# Nanobody substitutions against a Pannonibacter signal recognition particle protein

Target, a signal recognition particle protein from Pannonibacter (possibly a single domain): MRLFRVCLIVAGAMTAGAGAHAQGALDSMRKAQQLADVLGSEAACGLTYDQEAISAYIDKAIPADDMSFTSNLNMFVSATEFQLQGMSTSAKTAHCTQVRRVAKSFGFLKG

Starting nanobody (VHH): QVQLVESGGGLVQAGGSLRLSCAASGRTFSIDLMAWFRQAPGKEREFVAAVSKKGRTFYADSVKGRFTISRDNAKNTVFLQMNSLKPEDTAVYYCAAARSRRYFLFSEGYDYWGQGTQVTVSS

Predicted structure:
Amino acid sequence: MRLFRVCLIVAGAMTAGAGAHAQGALDSMRKAQQLADVLGSEAACGLTYDQEAISAYIDKAIPADDMSFTSNLNMFVSATEFQLQGMSTSAKTAHCTQVRRVAKSFGFLKG
Amino acid sequence: QVQLVESGGGLVQAGGSLRLSCAASGRTFSIDLMAWFRQAPGKEREFVAAVSKKGRTFYADSVKGRFTISRDNAKNTVFLQMNSLKPEDTAVYYCAAARSRRYFLFSEGYDYWGQGTQVTVSS
Repeated sequence: MRLFRVCLIVAGAMTAGAGAHAQGALDSMRKAQQLADVLGSEAACGLTYDQEAISAYIDKAIPADDMSFTSNLNMFVSATEFQLQGMSTSAKTAHCTQVRRVAKSFGFLKG
Repeated sequence: QVQLVESGGGLVQAGGSLRLSCAASGRTFSIDLMAWFRQAPGKEREFVAAVSKKGRTFYADSVKGRFTISRDNAKNTVFLQMNSLKPEDTAVYYCAAARSRRYFLFSEGYDYWGQGTQVTVSS
């Protein structure tokens, strides 16, 4: 899928890479984008997430010394919301169906 | 095909302002999103701002409050008003257009690109 390749290419932003520092920044952005795809879909998909579960996931999955994570996450959440505003009804339905499955897998949904 | 032509770049002192324009021509009926990216020497091209056909906007955090993107759909033109410019804003600024908003923060999400206009902010 072109969209997955676009995300991977940006996450791989390796044309200017400078060893370990560039790789760490790319990992942080990729993690923030993955989480943001789920979190930014909450309102648009009519979901309600458990905020303590989100915090627990971040505590487990994101290194405490990752200084850029919160900034990247907030930007990508806002971007996901903006992107969803432009989706057709059918595309949004397909997207929200998958988001619900992923959110349940991450433990963000009660039930 | 869609062609994009940028104008308005130049040299400006820190704290100053510039207004960039980008005119789109060709088969523009399918374009939803127009955007600005920038690329400083040795860095990857980065997102600056986007505006949809309906006028919804999105800004990178580094320019929010200082830059304003706007669009004239009748002229198929997008503008970037850049105020309170900093040396860190020095870059080649690229106009881009896409049929959808998917992956709009990334250059790979855009179908059409201009050739760029240089903006240089001196301290």

The site is a helical stretch of the target comprising S71, N74, M75, F76, S78, A79, F82, Q83, Q85 and G86. All structures and outcomes here are computed, with each model judged at its interface, and nothing is measured. Numbering runs sequentially along each chain, and residues belong to the nanobody unless identified as the target's.

Each variant is compared with its parent, the best design so far. The first parent is the starting nanobody, which cannot be placed reliably on the target, so its contacts are unknown.

## Variant 1: L33V, F104L

L33 in CDR1 and F104 in CDR3 both become smaller hydrophobic residues. The variant is predicted to bind worse. Its placement is also uncertain, so lost packing is only a guess at the cause.

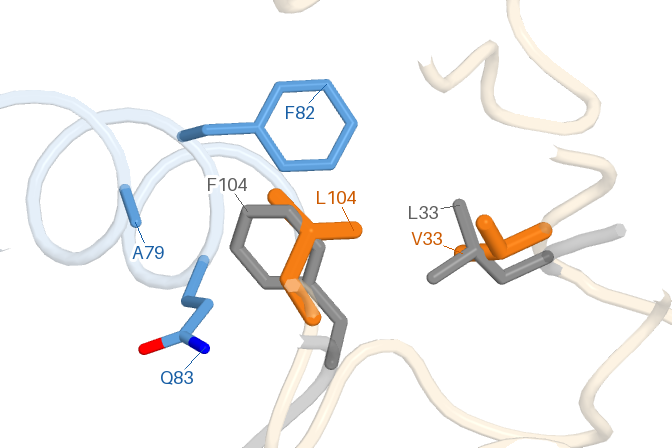
L33V and F104L with target A79, F82 and Q83; close-ups show old side chains in gray, new ones in orange and target residues in blue. In every panel, a dashed line is a polar contact in that particular model; a bond that most other predictions lack is treated as absent in the text.

## Variant 2: L105V, D111R

In CDR3, L105 shortens to a β-branched valine and D111 reverses its charge. The calculation disfavors the pair, and the model offers no dependable contacts to explain why.

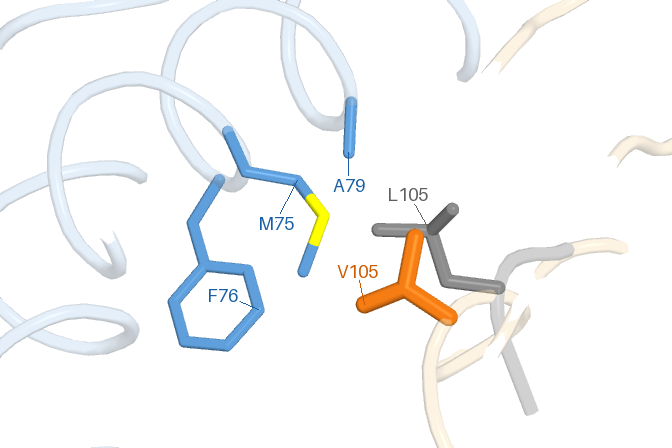
L105V with target M75, F76 and A79.

## Variant 3: R56L, R102L, Y110G

Leucines replace R56 in CDR2 and R102 in CDR3, while Y110, also in CDR3, loses its side chain. This is predicted to weaken binding. Trading two positive charges for hydrophobic surface does not settle the nanobody on the target in this combination.

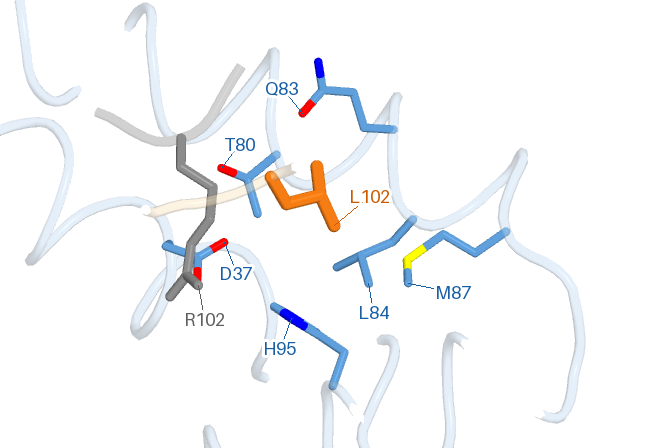
R102L with target Q83, L84, M87 and nearby residues, the parent overlaid on the variant's pose.

## Variant 4: R56T, F58L, D111N

CDR2 receives a small polar residue at 56 and an aliphatic one at 58, and D111 becomes a neutral amide. The set is predicted to be deleterious. With the orientation still unresolved, no single substitution can be blamed.

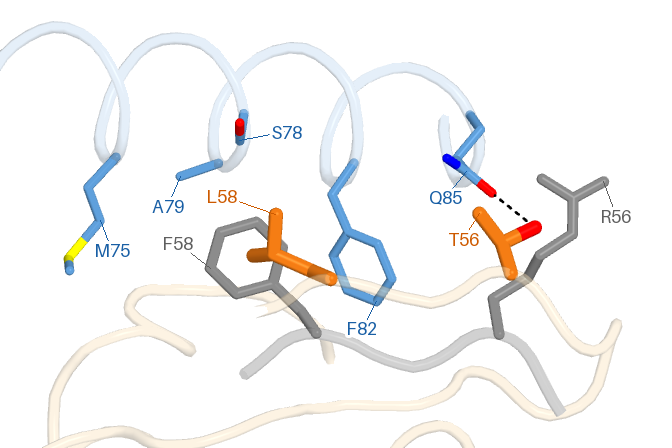
R56T and F58L with target M75, S78, A79, F82 and Q85.

## Variant 5: L33E, R102L, E108Y

An acid replaces hydrophobic L33, and two charged CDR3 residues, R102 and E108, become leucine and tyrosine. The variant is predicted to bind more weakly. A charge at 33 could be costly to bury, although the model is too uncertain to show that.

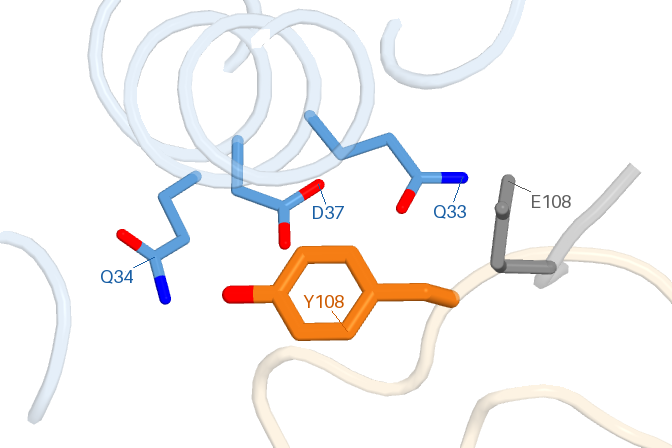
E108Y with target Q33, Q34 and D37, the parent overlaid on the variant's pose.

## Variant 6: Y103F, Y110R

Two CDR3 tyrosines change, with Y103 losing its hydroxyl and Y110 becoming a cation. Predicted binding is worse, and again no trustworthy pose emerges.

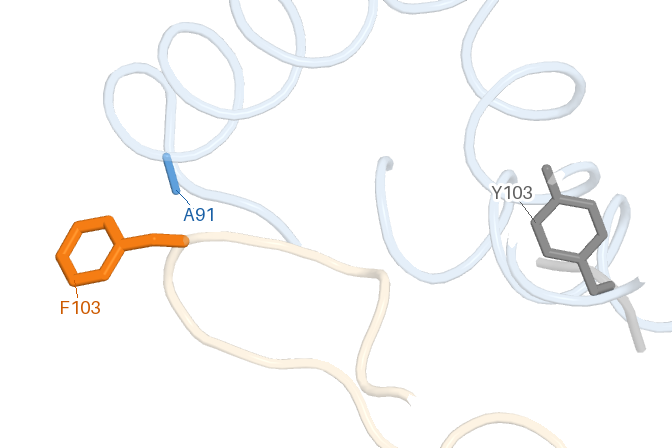
Y103F with target A91, the parent overlaid on the variant's pose.

## Variant 7: G109S, Y110K

Serine restricts the flexible CDR3 backbone at G109, and lysine replaces the neighboring ring. The pair is disfavored by the calculation, with no reliable interface to interpret. The starting nanobody remains the parent.

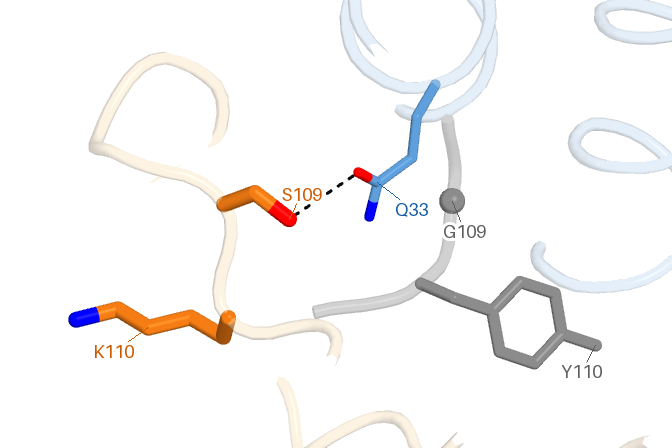
G109S and Y110K with target Q33, the parent overlaid on the variant's pose.

## Variant 8: R56D, E108D

The long, positive R56 becomes a short acid, and E108 keeps its charge but loses a methylene. This variant is predicted to bind better and becomes the parent.

The nanobody now has a credible pose. D56 lies against target F82, while D108 only grazes target R2 and R5. Unchanged hydrophobic residues cover the helix: L33, F58 and F104 also meet target F82, and L105 and F106 reach target F76. The shorter residue at 56 may let CDR2 approach the helix, but the two substitutions are not tested separately.

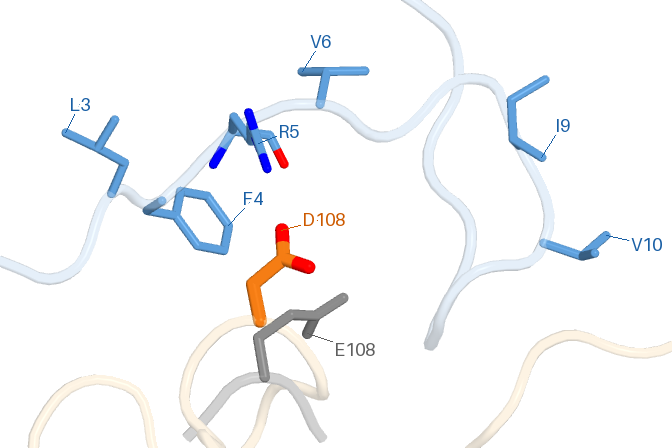
E108D with target L3, F4, R5, V6, I9 and V10.

## Variant 9: R102L, G109S

Leucine replaces R102, which brushes target Q83, and serine replaces G109, which brushes target R2. The pair is predicted to be neutral and is not kept.

L102 lightly touches target Q83 and M87, and the S109 backbone hydrogen-bonds to target R2. Y103 gains packing against target L3 and a backbone hydrogen bond to target Q83. These additions may be too peripheral to matter.

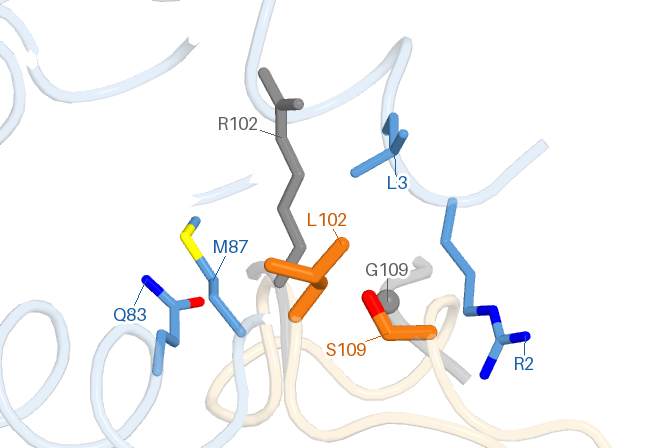
R102L and G109S with target R2, L3, Q83 and M87.

## Variant 10: D56N, L105I, D111S

D56, against target F82, loses its charge, and L105, which rests on target M75, F76 and A79, becomes its isomer. Serine replaces D111, which has no lasting contact. The combination is predicted to weaken binding.

The pose becomes uncertain again. Either the acid at 56 or leucine's shape at 105 may matter, since isoleucine branches closer to the backbone and fills space differently.

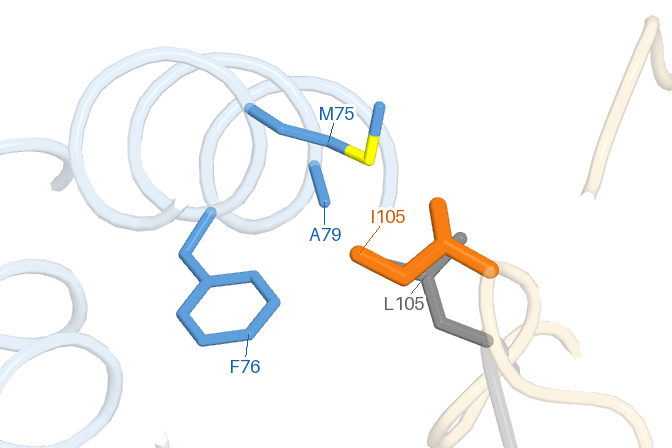
L105I with target M75, F76 and A79.

## Variant 11: D56Q, L105P, S107T

The same two contact residues change, D56 to a longer amide and L105 to proline, while S107, which does not engage the target, gains a methyl. The variant is predicted to bind far more weakly.

It has no reliable placement. Proline lacks leucine's reach and constrains the loop, which could undo the packing around target F76, though the change at 56 may contribute.

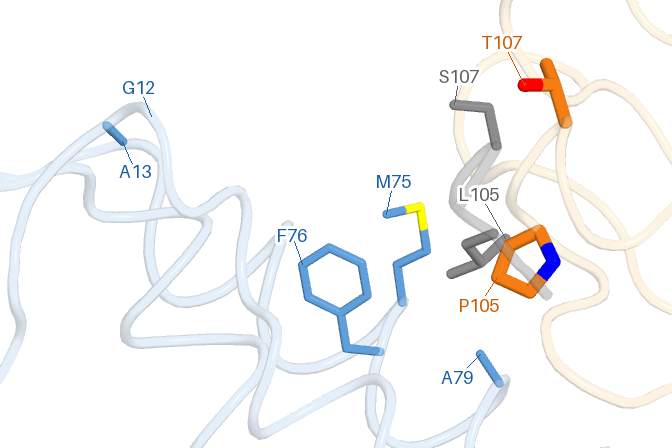
L105P and S107T with target G12, A13, M75, F76 and A79.

## Variant 12: Y110V, D111S

Smaller residues replace Y110 and D111, neither of which holds a steady contact with the target. The calculation disfavors the change.

The pose loses its definition, which direct contacts do not explain. These residues may help support the shape of CDR3.

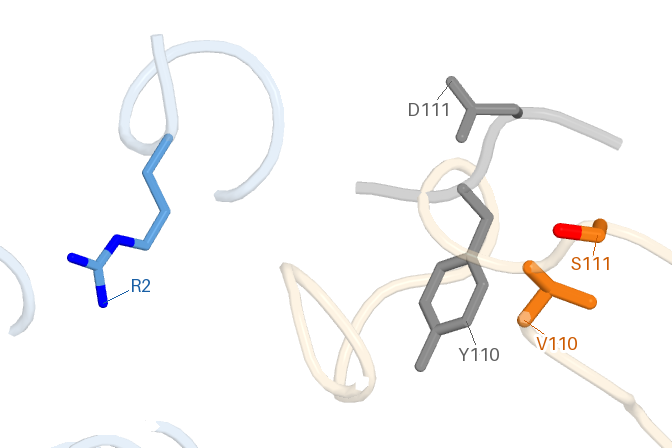
Y110V and D111S with target R2.

## Variant 13: L105Y, F106N, Y110N

Tyrosine replaces L105 on target M75, F76 and A79. Asparagines replace F106, which packs against target F76, and the noncontacting Y110. Together they are predicted to be strongly deleterious.

No dependable pose remains. A bulkier residue at 105 and a polar one at 106 probably fit this hydrophobic patch poorly.

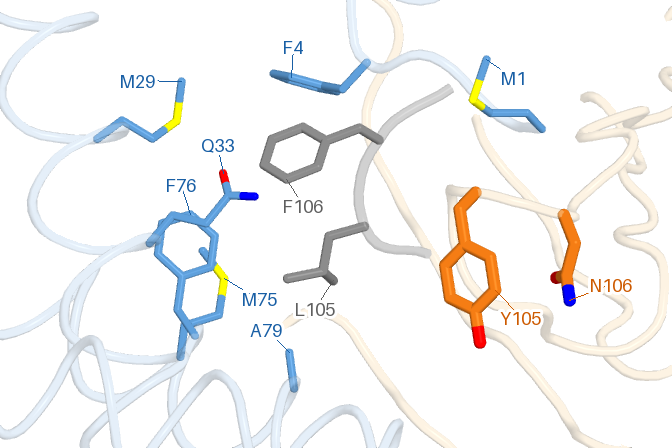
L105Y and F106N with target M75, F76, A79 and nearby residues, the variant overlaid on the parent's pose.

## Variant 14: L33R, F104Y

Arginine replaces L33, which contacts target F82, and a hydroxyl is added to F104, which contacts target A79, F82 and Q83. The variant is predicted to bind much worse.

Its position on the target is unresolved. Both substitutions add bulk and polarity beside the ring of target F82, where a buried charge or hydroxyl may find no partner.

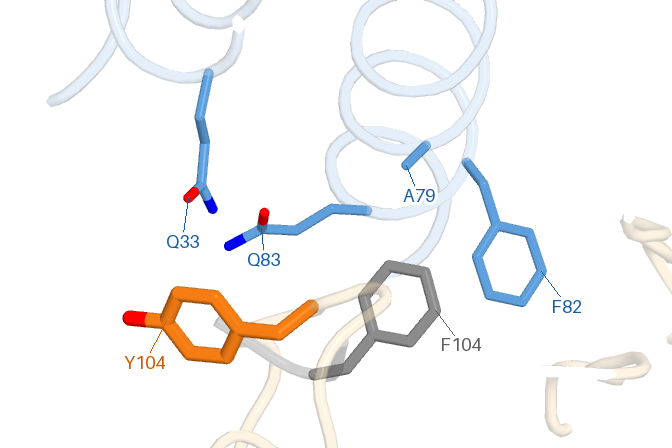
F104Y with target Q33, A79, F82 and Q83.

## Variant 15: F58L, Y103N, F104P

Three aromatic residues are replaced. In the parent, F58 sits on target S78, A79 and F82, and F104 on target A79, F82 and Q83, while Y103 only skims target R2, Q33 and Q83. The set is predicted to strengthen binding, and it becomes the parent.

The nanobody shifts on the helix. L58 keeps the same partners, P104 packs against target F82 and Q83, and N103 just reaches target Q83. D56 gains contact with target Q85, and framework D61 with target M75. Smaller side chains may allow a closer fit, and proline may stiffen CDR3. The credit belongs to the set, especially as F58L also appears in the disfavored variant 4.

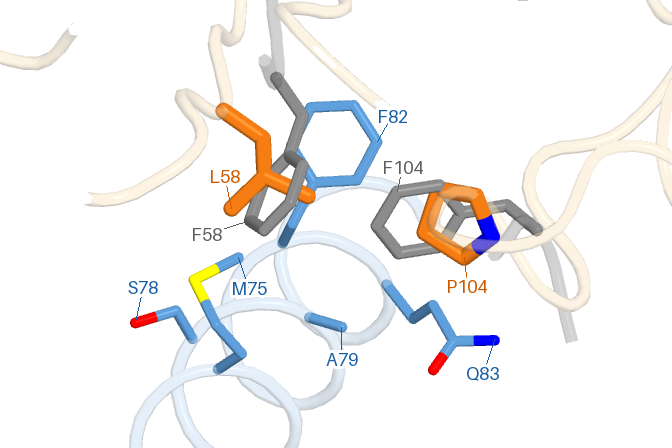
F58L and F104P with target M75, S78, A79, F82 and Q83.

## Variant 16: Y59I, R101Y, F106M

Isoleucine replaces Y59 in CDR2, which skims target M75, and methionine replaces F106 on target F76. Tyrosine replaces R101, a CDR3 residue that lies along target F82, Q83 and G86, hydrogen-bonds to the target's F82 backbone and uses its own backbone to bond to target Q83. This is predicted to weaken binding greatly.

Y101 keeps the packing but neither hydrogen bond, and M106 has no steady contact. I59 still skims target M75, so the losses at 101 and 106 are the likelier causes.

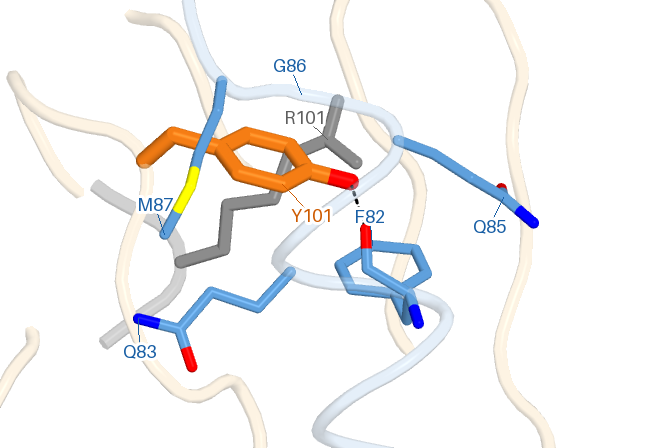
R101Y with target F82, Q83, Q85, G86 and M87.

## Variant 17: D56S, D108E

D56, against target F82 and Q85, becomes serine, and D108, now without a steady contact, reverts to glutamate. The variant is predicted to bind more weakly.

S56 still meets target F82 and forms a hydrogen bond to target Q85, but P104 loses its packing on target Q83. E108 stays unengaged. The new bond does not appear to make up for the lost acid or packing, although an indirect effect from 108 is possible.

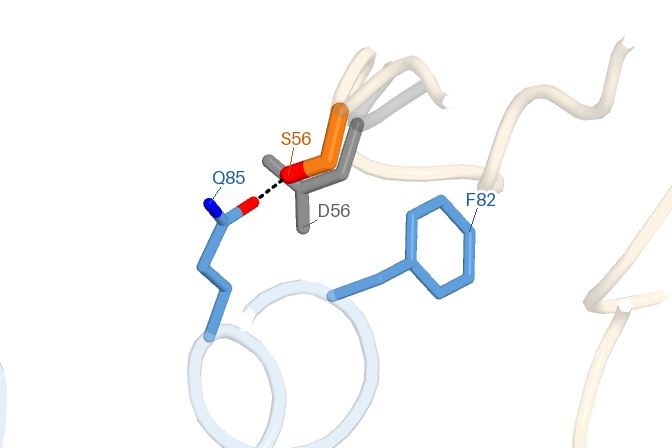
D56S with target F82 and Q85.

## Variant 18: D56E, Y59S, N103D

The acid against target F82 and Q85 lengthens. Y59 and N103, in glancing contact with target M75 and Q83 respectively, become serine and aspartate. Predicted binding is essentially unchanged, and the parent stays.

All three positions keep their contacts, while L58 gains packing on target M75 and D61 loses it. The result suggests that either acid serves at 56 and that 59 and 103 are permissive.

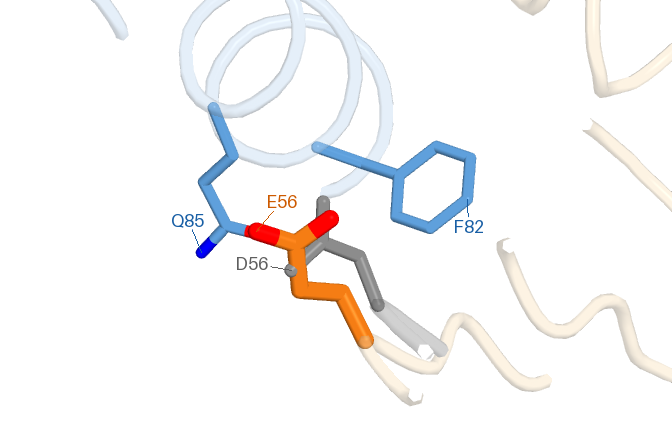
D56E with target F82 and Q85.

## Variant 19: L33I, Y59I

Isoleucine replaces both L33, against target F82, and Y59, at the edge of target M75. The variant is predicted to bind more tightly and is kept.

Both positions retain their contacts, and A50 in CDR2 now also packs against target F82. Isoleucine at 33 may seat that ring more snugly, though a contribution from Y59I cannot be excluded.

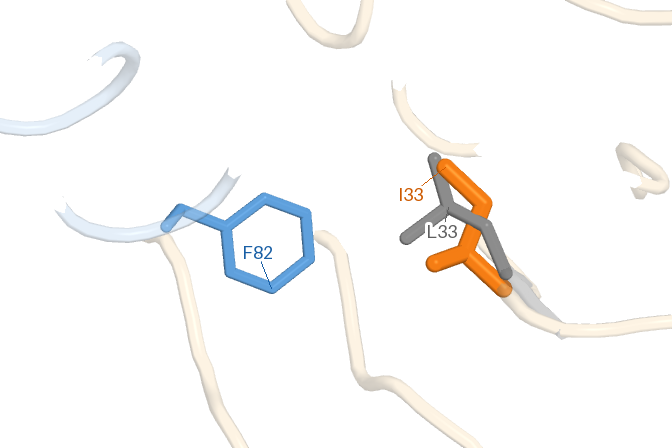
L33I with target F82, the parent overlaid on the variant's pose.

## The resulting design

Variant 19 is the best overall, carrying L33I, R56D, F58L, Y59I, Y103N, F104P and E108D. It is predicted to bind far better than the starting nanobody, with moderate confidence in the modelled interface.

Final sequence: QVQLVESGGGLVQAGGSLRLSCAASGRTFSIDIMAWFRQAPGKEREFVAAVSKKGDTLIADSVKGRFTISRDNAKNTVFLQMNSLKPEDTAVYYCAAARSRRNPLFSDGYDYWGQGTQVTVSS

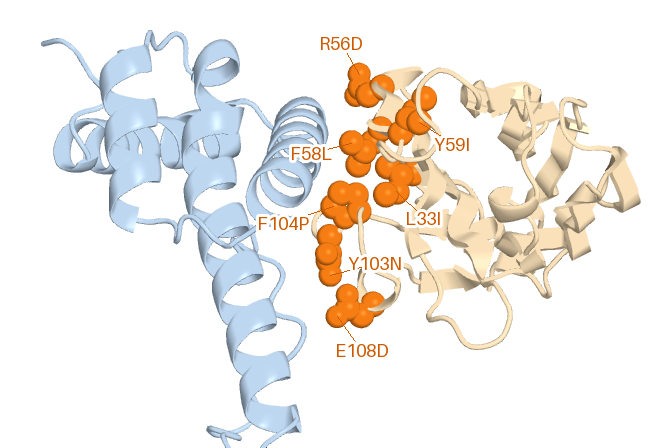
The whole complex, with the target in pale blue, the nanobody in pale orange and side chains that differ from the start as orange spheres.

## What this target wants from a binder

The predictions favor enclosing target F82 with compact nonpolar residues, here I33, A50, L58 and P104, with an acid at 56 alongside. Further along the helix, they favor L105 and F106 over the hydrophobic patch of target M75, F76 and A79, with D61 also touching target M75. At the other end, arginine at 101 supplies both packing and a hydrogen bond to the target's F82 backbone. K54 bonds to the target's Q85 backbone, and the R102 backbone to target Q83.

The calculation disfavors variants with a charge at 33, a neutral replacement at 56, tyrosine at 101 or 104, or any of the substitutions tried at 105, 106, 110 and 111, even though the last two positions lack steady contacts. Positions 59, 102 and 103 appear more tolerant. Every variant changes several residues at once, so these preferences are inferences from combinations.